Design review of a minibinder against a ChrR-like cupin

The surface covered by this 65-residue minibinder was a patch of strands and loops, mixing small nonpolar side chains with charged ones, beside the target's C-terminal tail. The target was a ChrR-like cupin domain-containing protein from unclassified Candidatus Rokubacteria.

Target sequence: MTDTPPSLFVDVAGRPWQERRPGIHWKVLWEEGDRRAVLMRYAPGAAIPRHRHLGDEQIFVLEGSVTDDTGTCTRGNYARRPPGCVHAVVSPGGALVLAIMTGGTEPVETVARDARHR

Starting binder: MSAVERLVERVVRRYFPEEDYEYDYLRAGDRLFVFVYLRGSNPEDPNQLIFNVNDPDDVRIIPAR

Structure prediction before any mutation:
Amino acid sequence: MTDTPPSLFVDVAGRPWQERRPGIHWKVLWEEGDRRAVLMRYAPGAAIPRHRHLGDEQIFVLEGSVTDDTGTCTRGNYARRPPGCVHAVVSPGGALVLAIMTGGTEPVETVARDARHR
Amino acid sequence: MSAVERLVERVVRRYFPEEDYEYDYLRAGDRLFVFVYLRGSNPEDPNQLIFNVNDPDDVRIIPAR
Repeated sequence: MTDTPPSLFVDVAGRPWQERRPGIHWKVLWEEGDRRAVLMRYAPGAAIPRHRHLGDEQIFVLEGSVTDDTGTCTRGNYARRPPGCVHAVVSPGGALVLAIMTGGTEPVETVARDARHR
Repeated sequence: MSAVERLVERVVRRYFPEEDYEYDYLRAGDRLFVFVYLRGSNPEDPNQLIFNVNDPDDVRIIPAR
């Protein structure tokens, strides 16, 4: 019996991709309570619709890029979505992204509006 | 309303002429990625339209599931 938690080593290549949404797949690397790390793969043009982050999300882009209304995170770069962040995300050319997150996301509620453009 | 926003609104209304909806969009270069949220639908699964600002008649549609 160990008195300290051991390192976790994950064979990422051996895990199957699971579809998260159209064009987006992921592998859960570890999960503990409301915290997790995932490897996400975006096909070209894949997107996540508008959502609010309930906790923190940190991403590191391994390949390609992801874009929201405030910027683009490219290969070798990092972005943070703090709690309360609201955005949609797209990957025009596709991407491979390590994401570490606490809590989850929720959709931003919408209601019917004036028919001129809603 | 910007010229791009007018274009997006025109394209969305072409595909949803009689529906109540909200939409938002992202632009990356010349490509527009549009999310269309129909009234009463699952907001996690909107309809999506993808097109080039220079070729708005060629639209890729990813319908809600």

All structures were computer models, and all effects on binding were predicted from them, not measured. Each mutant was made from and compared with the reference, the best design up to that point. Replacements always refer to the binder.

1. Taken on its own, F35L appeared neutral for predicted binding. Phe35, on the binder's second strand, had rested against target Ala47, Ile48, Pro49 and Ala88, of which the smaller leucine kept only Pro49. Elsewhere, hydrogen bonds to the backbone of target Arg50 and Pro92 gave way to others with target Pro44 and Gly45. Gains and losses may have balanced, and the starting design remained the reference.

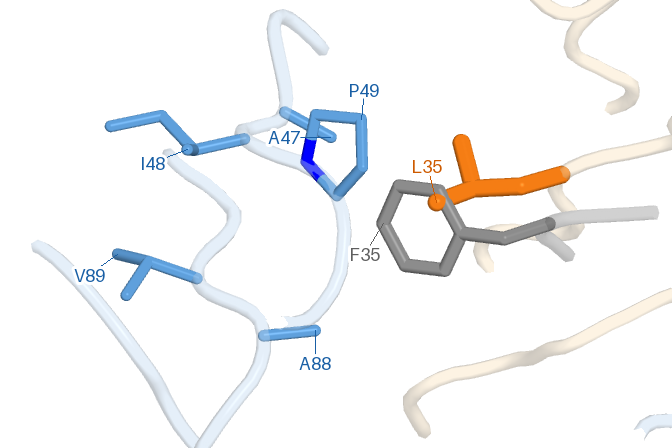
F35L is shown with the old side chain in gray, the new one in orange, and target Ala47, Ile48, Pro49 and Ala88 in blue. Here and below, any dashes link polar atoms that lie close in one sampled model; some don't hold up in repeat predictions, and the text doesn't count them.

2. The model suggested that E19L, E22D, Q48I and I62E together left affinity lower than before. Binder position 19 had no lasting contact, and the others only grazed the target, before and after. Binder Tyr37 lost its packing against target Pro49, but the decline could not be traced to any one replacement, and all were dropped.

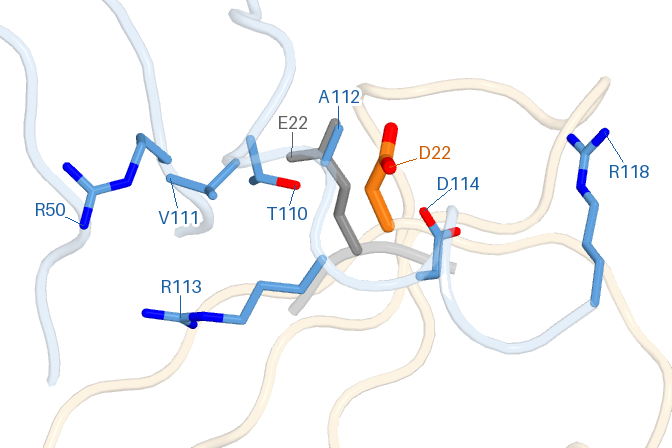
E22D is shown with target Arg50, Thr110, Val111 and Ala112.

3. The D20L and R65V changes seemed to hurt predicted binding. In a binder loop, Leu20 brushed target Asp114 and His117, where the aspartate had no regular partner, while binder position 65 stayed in slight contact with target Pro22. Binder Phe35 also lost target Ile48. The new nonpolar side chains probably found little surface to bury against, and neither was kept.

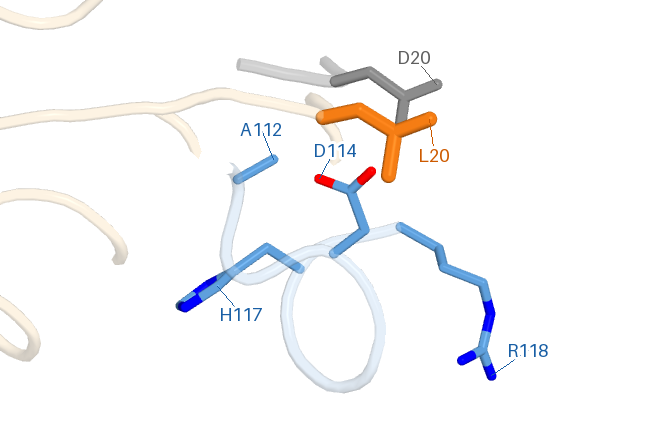
D20L is shown with target Ala112, Asp114, His117 and Arg118.

4. Taken together, E9R, E19Q, Y23T and F33L appeared to disfavor binding in the model. On the binder's second strand, Leu33 kept target Val90 but exchanged target Pro92 for Ala47, and the other new side chains made no lasting contact. Binder Tyr25 gained a backbone hydrogen bond to target Arg50, while binder Tyr37 lost its hold on target Pro49 and Arg50. The individual effects could not be separated, and the reference stood.

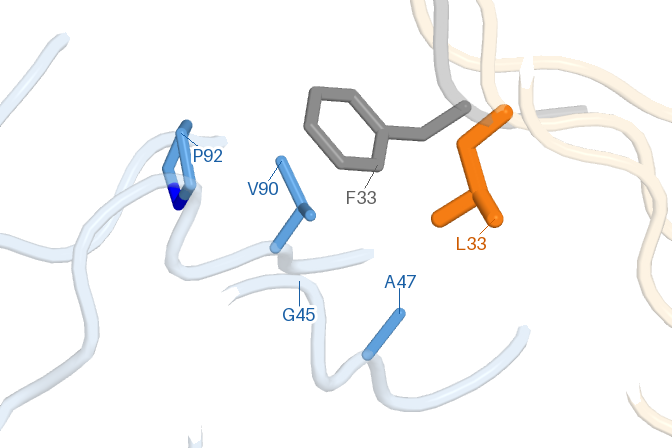
F33L is shown with target Gly45, Ala47, Val90 and Pro92.

5. The model suggested that Y37M left affinity higher than before, and this mutant became the reference. Tyr37, on the binder's second strand, had lain against target Pro49 and Thr110 and hydrogen-bonded to the backbone of target Arg50, whereas methionine only skimmed Thr110. The gains came elsewhere: binder Ile50 met target Gly45, binder Arg60 bonded to the backbone of target Pro44, and binder Ile62 settled on target Pro22. The binder may have seated itself differently, although the Gly45 and Pro44 contacts had also appeared with F35L without a net benefit.

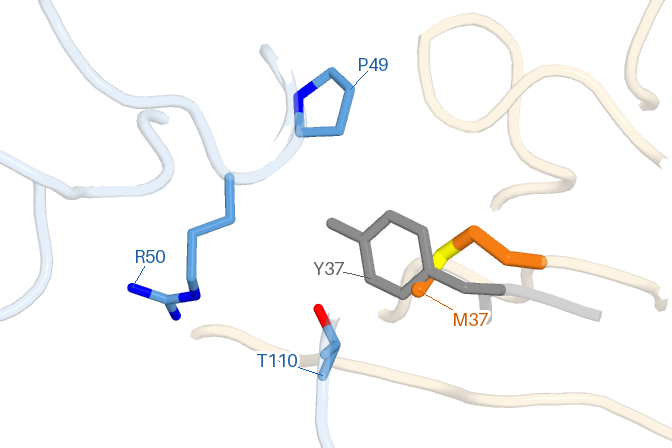
Y37M is shown with target Pro49, Arg50 and Thr110.

6. The Y21R, E22D, M37L and I50T changes seemed to hurt computed binding and were discarded. On the binder's first strand, Arg21 lost the tyrosine's light touch on the target's tail, and position 22 shifted from target Ala112 to Thr110. Binder Leu37 was as marginal as methionine. Binder Thr50 no longer reached target Gly45, and the hydrogen bond to target Pro44 vanished, so undoing part of the previous gain may have contributed.

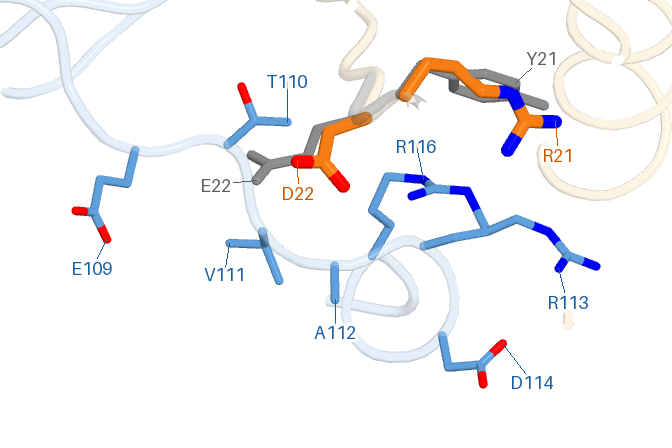
E22D and Y21R are shown with target Thr110, Ala112, Asp114 and Arg116.

7. As a pair, E19W and L26N appeared to disfavor predicted binding strongly and were rejected. The mutant could not be placed reliably on the target. Binder Glu19 had lacked a stable partner, but Leu26, on the binder's first strand, had nestled among target Asp68, Asp69, Ala88, Val89 and Val90. Burying a polar amide in place of that leucine was the likelier cause, though it was not tested alone.

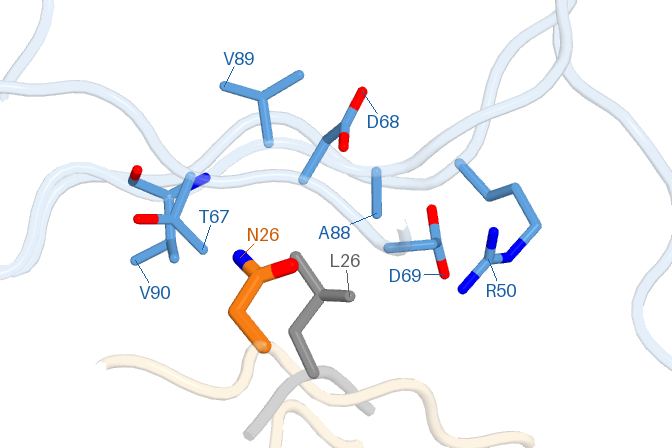
L26N, laid onto the earlier design's pose, is shown with target Asp68, Asp69, Ala88, Val89 and Val90.

8. The model suggested that E22R left affinity about where it was. Binder Glu22 had leaned on target Ala112. The longer arginine also reached target Thr110 and Val111 and hydrogen-bonded to the threonine's backbone and side chain. The richer contacts did not explain the flat result, and the reference was unchanged.

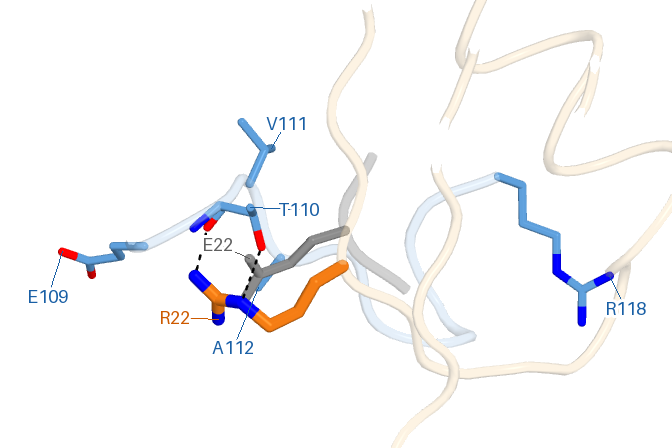
E22R is shown with target Thr110, Val111 and Ala112.

9. The E19D and E22R changes seemed to do little to predicted binding. Binder Arg22 repeated its previous contacts and added a salt bridge to target Glu109, while Asp19, in a binder loop, came within grazing distance of target Arg113, Asp114 and Ala115. Exposed polar contacts compete with water, which may have limited their worth. The pair was not adopted here.

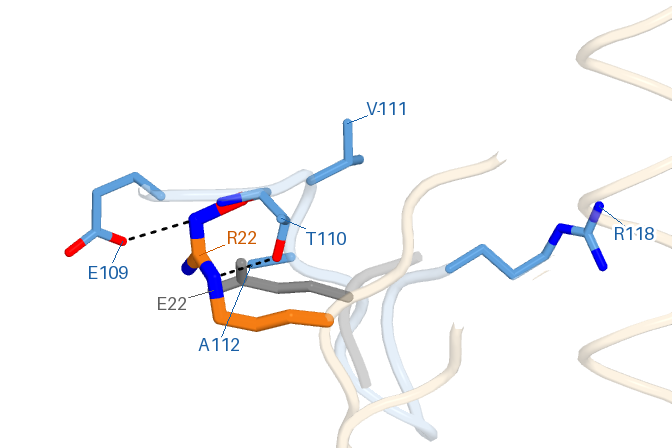
E22R is shown with target Glu109, Thr110, Val111 and Ala112.

10. Taken on its own, P43L appeared to disfavor modelled binding. Both side chains at this binder loop position lay against target Pro107. Farther away, binder Asp20 gained a salt bridge to target Arg116, and binder Tyr23 moved from target Arg113 to Ala112. These contacts offered no clear explanation, but proline's rigid ring may have helped shape the loop. The proline was retained.

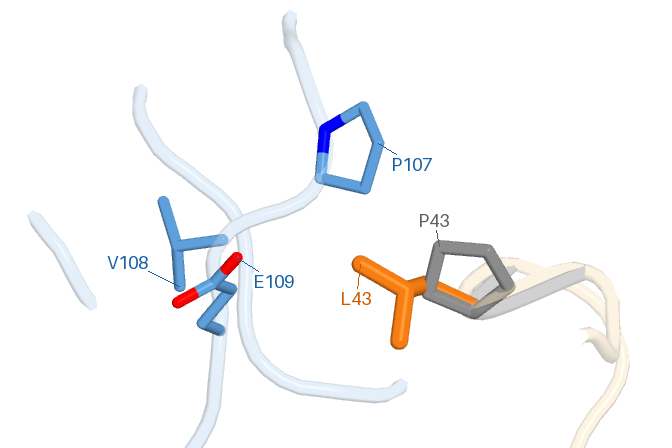
P43L is shown with target Pro107, Val108 and Glu109.

11. The model suggested that D20E left affinity essentially unchanged. The longer acid lost a faint contact with target Arg116, and binder Pro43 slipped off target Pro107. A replacement that preserved charge in a peripheral loop plausibly had little to alter, and it was not carried forward.

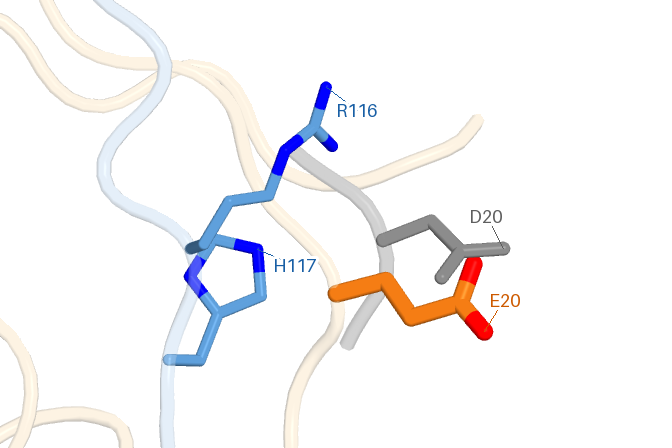
D20E is shown with target Arg116 and His117.

12. The F33D change seemed to hurt predicted binding badly, leaving no trustworthy model of the complex. Binder Phe33 had covered target Gly45, Val90 and Pro92. That patch offered no positive charge to offset the cost of stripping water from a carboxylate, so aspartate probably added a penalty as well as removing the ring's packing. Phenylalanine stayed.

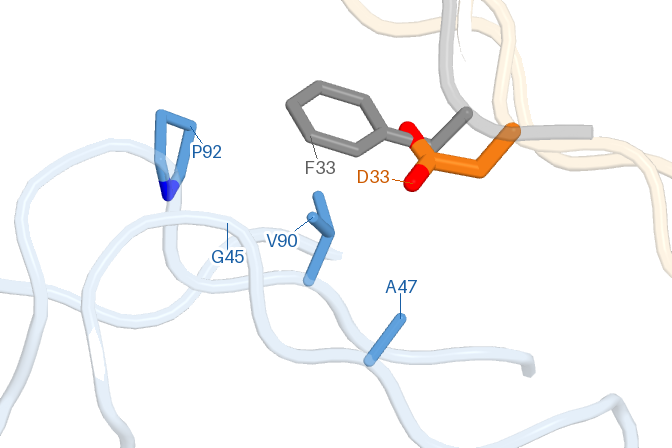
F33D is shown with target Gly45, Ala47, Val90 and Pro92.

13. Taken together, E19D, E22R, R31T and F35W appeared to favor predicted binding, and all entered the reference. Binder Trp35 kept the phenylalanine's contacts with target Ala47, Ile48, Pro49 and Ala88 and extended to Val90. Binder Thr31 gave up the arginine's hydrogen bond to the backbone of target Pro92, binder Arg22 lay on target Thr110 and Ala112, and binder Asp19 had no regular partner. Nearby, binder Ala28 gained target Thr67 as binder Leu26 lost target Val89. Since E19D with E22R had been neutral, the broader ring on a nonpolar patch was a plausible source of the gain, but its effect could not be separated from that of R31T.

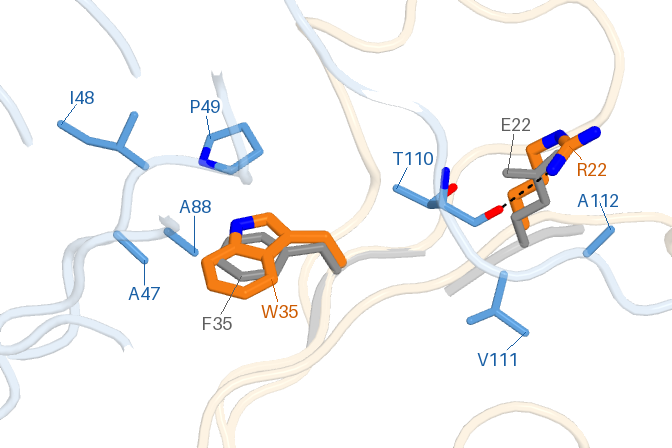
F35W and E22R are shown with target Ala47, Ile48, Pro49, Ala88, Thr110 and Ala112.

14. The model suggested that T31E left affinity lower than before. Threonine, on the binder's second strand, had made no lasting contact, and glutamate just reached target Pro92. Binder Tyr25 gained a backbone hydrogen bond to target Arg50 and binder Leu26 regained target Val89, so the contacts did not account for the decline. A negative charge may have been unwelcome at this edge, and threonine was kept.

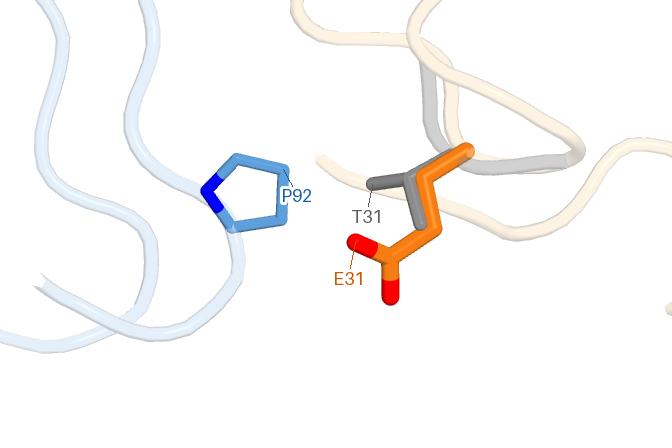
T31E is shown with target Pro92.

15. The E9W and M37Y changes seemed to help predicted binding, and this mutant became the reference. Neither old side chain had held a stable contact. Trp9, on the binder's helix, lay against target Arg118 and hydrogen-bonded to the backbone of target Ala115, roles suited to an indole's flat face and polar NH. The restored binder Tyr37 met target Glu109 and Ala112, different partners from those it had at the start. Binder Met1, Asp19 and Asp24 also gained packing against target Arg118, Arg116 and Ala112, respectively. Fuller engagement of the tail probably explained the gain, though neither replacement could be credited alone.

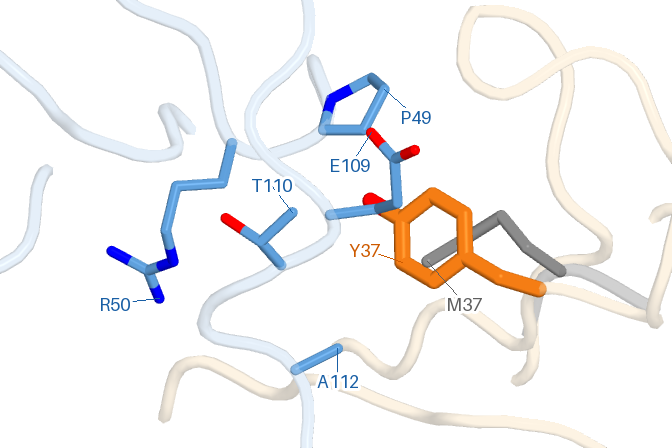
M37Y is shown with target Pro49, Arg50, Glu109, Thr110 and Ala112.

16. In combination, W35F and N47P appeared to disfavor computed binding sharply, and no dependable bound arrangement emerged. Binder Trp35 had spanned the patch around target Pro49 and Val90, but phenylalanine had served there in earlier designs. Suspicion therefore fell more on binder position 47, although its asparagine had no lasting target contact. Proline lacks a backbone NH and may have disrupted the binder's third strand. Both replacements were dropped.

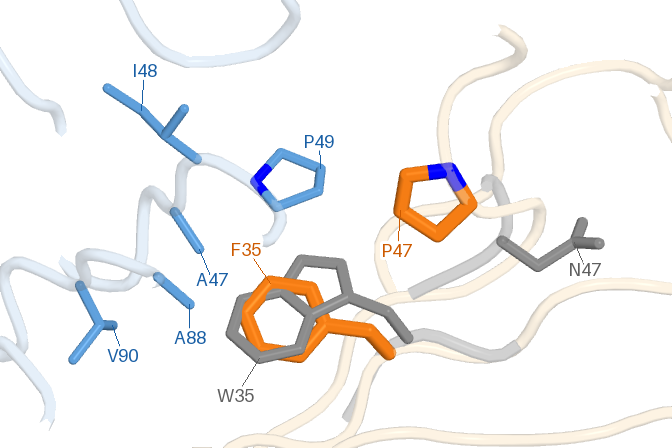
W35F and N47P are shown with target Ala47, Ile48, Pro49, Ala88 and Val90.

17. The model suggested that E5F left affinity much as it was. On the binder's helix, phenylalanine kept the glutamate's packing against target Arg113 but could not form its salt bridge. Binder Asp24 lost its own bridge to that arginine and binder Trp9 its hydrogen bond, while binder Arg22 gained a bridge to target Asp114. The tail contacts seemed to rearrange without net benefit, and the reference stood.

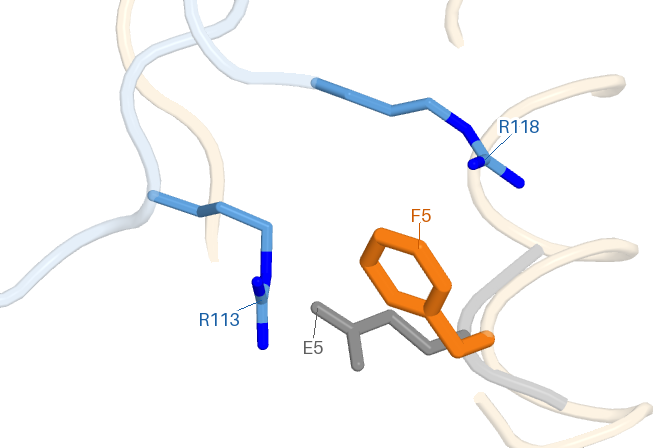
E5F is shown with target Arg113 and Arg118.

18. The D19N and F33Y changes seemed to make little difference to predicted binding. Binder Asn19 kept target Arg116 and added Ala115, while binder Tyr33 held target Gly45 and Val90 but lost Pro92. Along the tail, binder Arg22 gained a salt bridge to target Asp114 as binder Trp9 lost its hydrogen bond. Keeping an aromatic ring probably preserved the main role of binder position 33, but neither replacement was adopted.

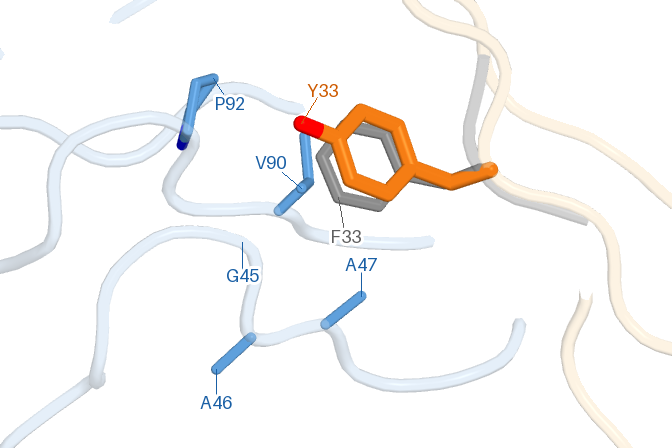
F33Y is shown with target Gly45, Val90 and Pro92.

19. Taken on its own, D24V appeared to disfavor predicted binding severely, and the binder's placement became uncertain. Asp24, on the binder's first strand, had formed salt bridges with target Arg50 and Arg113 and rested against target Ala112. Valine generally suits a strand but cannot pair with arginine, so the loss of an acid linking the target's body and tail was the likely cause. Aspartate was retained.

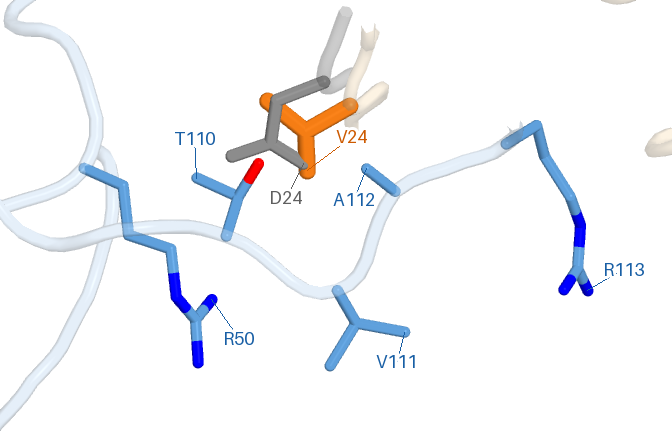
D24V is shown with target Arg50, Ala112 and Arg113.

The best design overall was mutant 15, which had a confidently modelled interface and was predicted to bind far better than the start. It carried E9W, E19D, E22R, R31T and F35W, with position 37 back at its original tyrosine.

Final binder: MSAVERLVWRVVRRYFPEDDYRYDYLRAGDTLFVWVYLRGSNPEDPNQLIFNVNDPDDVRIIPAR

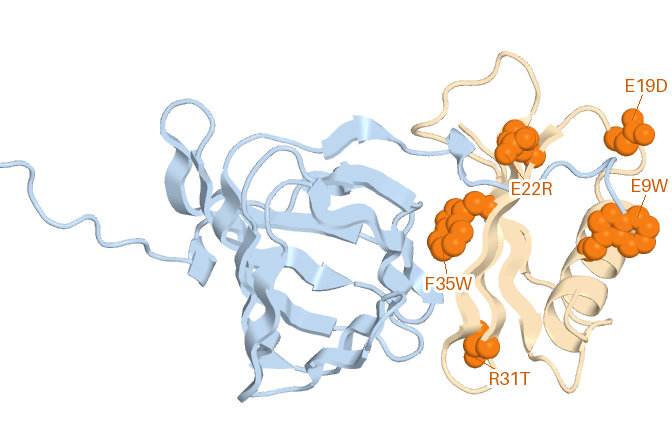
The final complex is shown with the target in pale blue, the binder in pale orange and the side chains that differ from the start as orange spheres.

The predictions favored a nonpolar binder face over target Ala47, Pro49, Ala88, Val90 and Pro92. That face had leucine at position 26, an aromatic ring at 33 and a large hydrophobic side chain at 35, tryptophan in the best design. Beside it they favored an aspartate at binder position 24, paired with target Arg50 and Arg113, and a proline at binder position 43 against target Pro107. The best design also engaged the target's tail through backbone hydrogen bonds from binder Tyr21 and Tyr23 and through the rings of binder Trp9 and Tyr37, although methionine had been preferred at 37 in an earlier setting.

The predictions argued most clearly against an acid at binder position 33 or the loss of one at 24, and less severely against glutamate at 31 or leucine at 43. Combined mutants also cautioned against a polar residue at binder position 26 and proline in the third strand. Extra hydrogen bonds and salt bridges from binder position 22 did not by themselves improve predicted binding.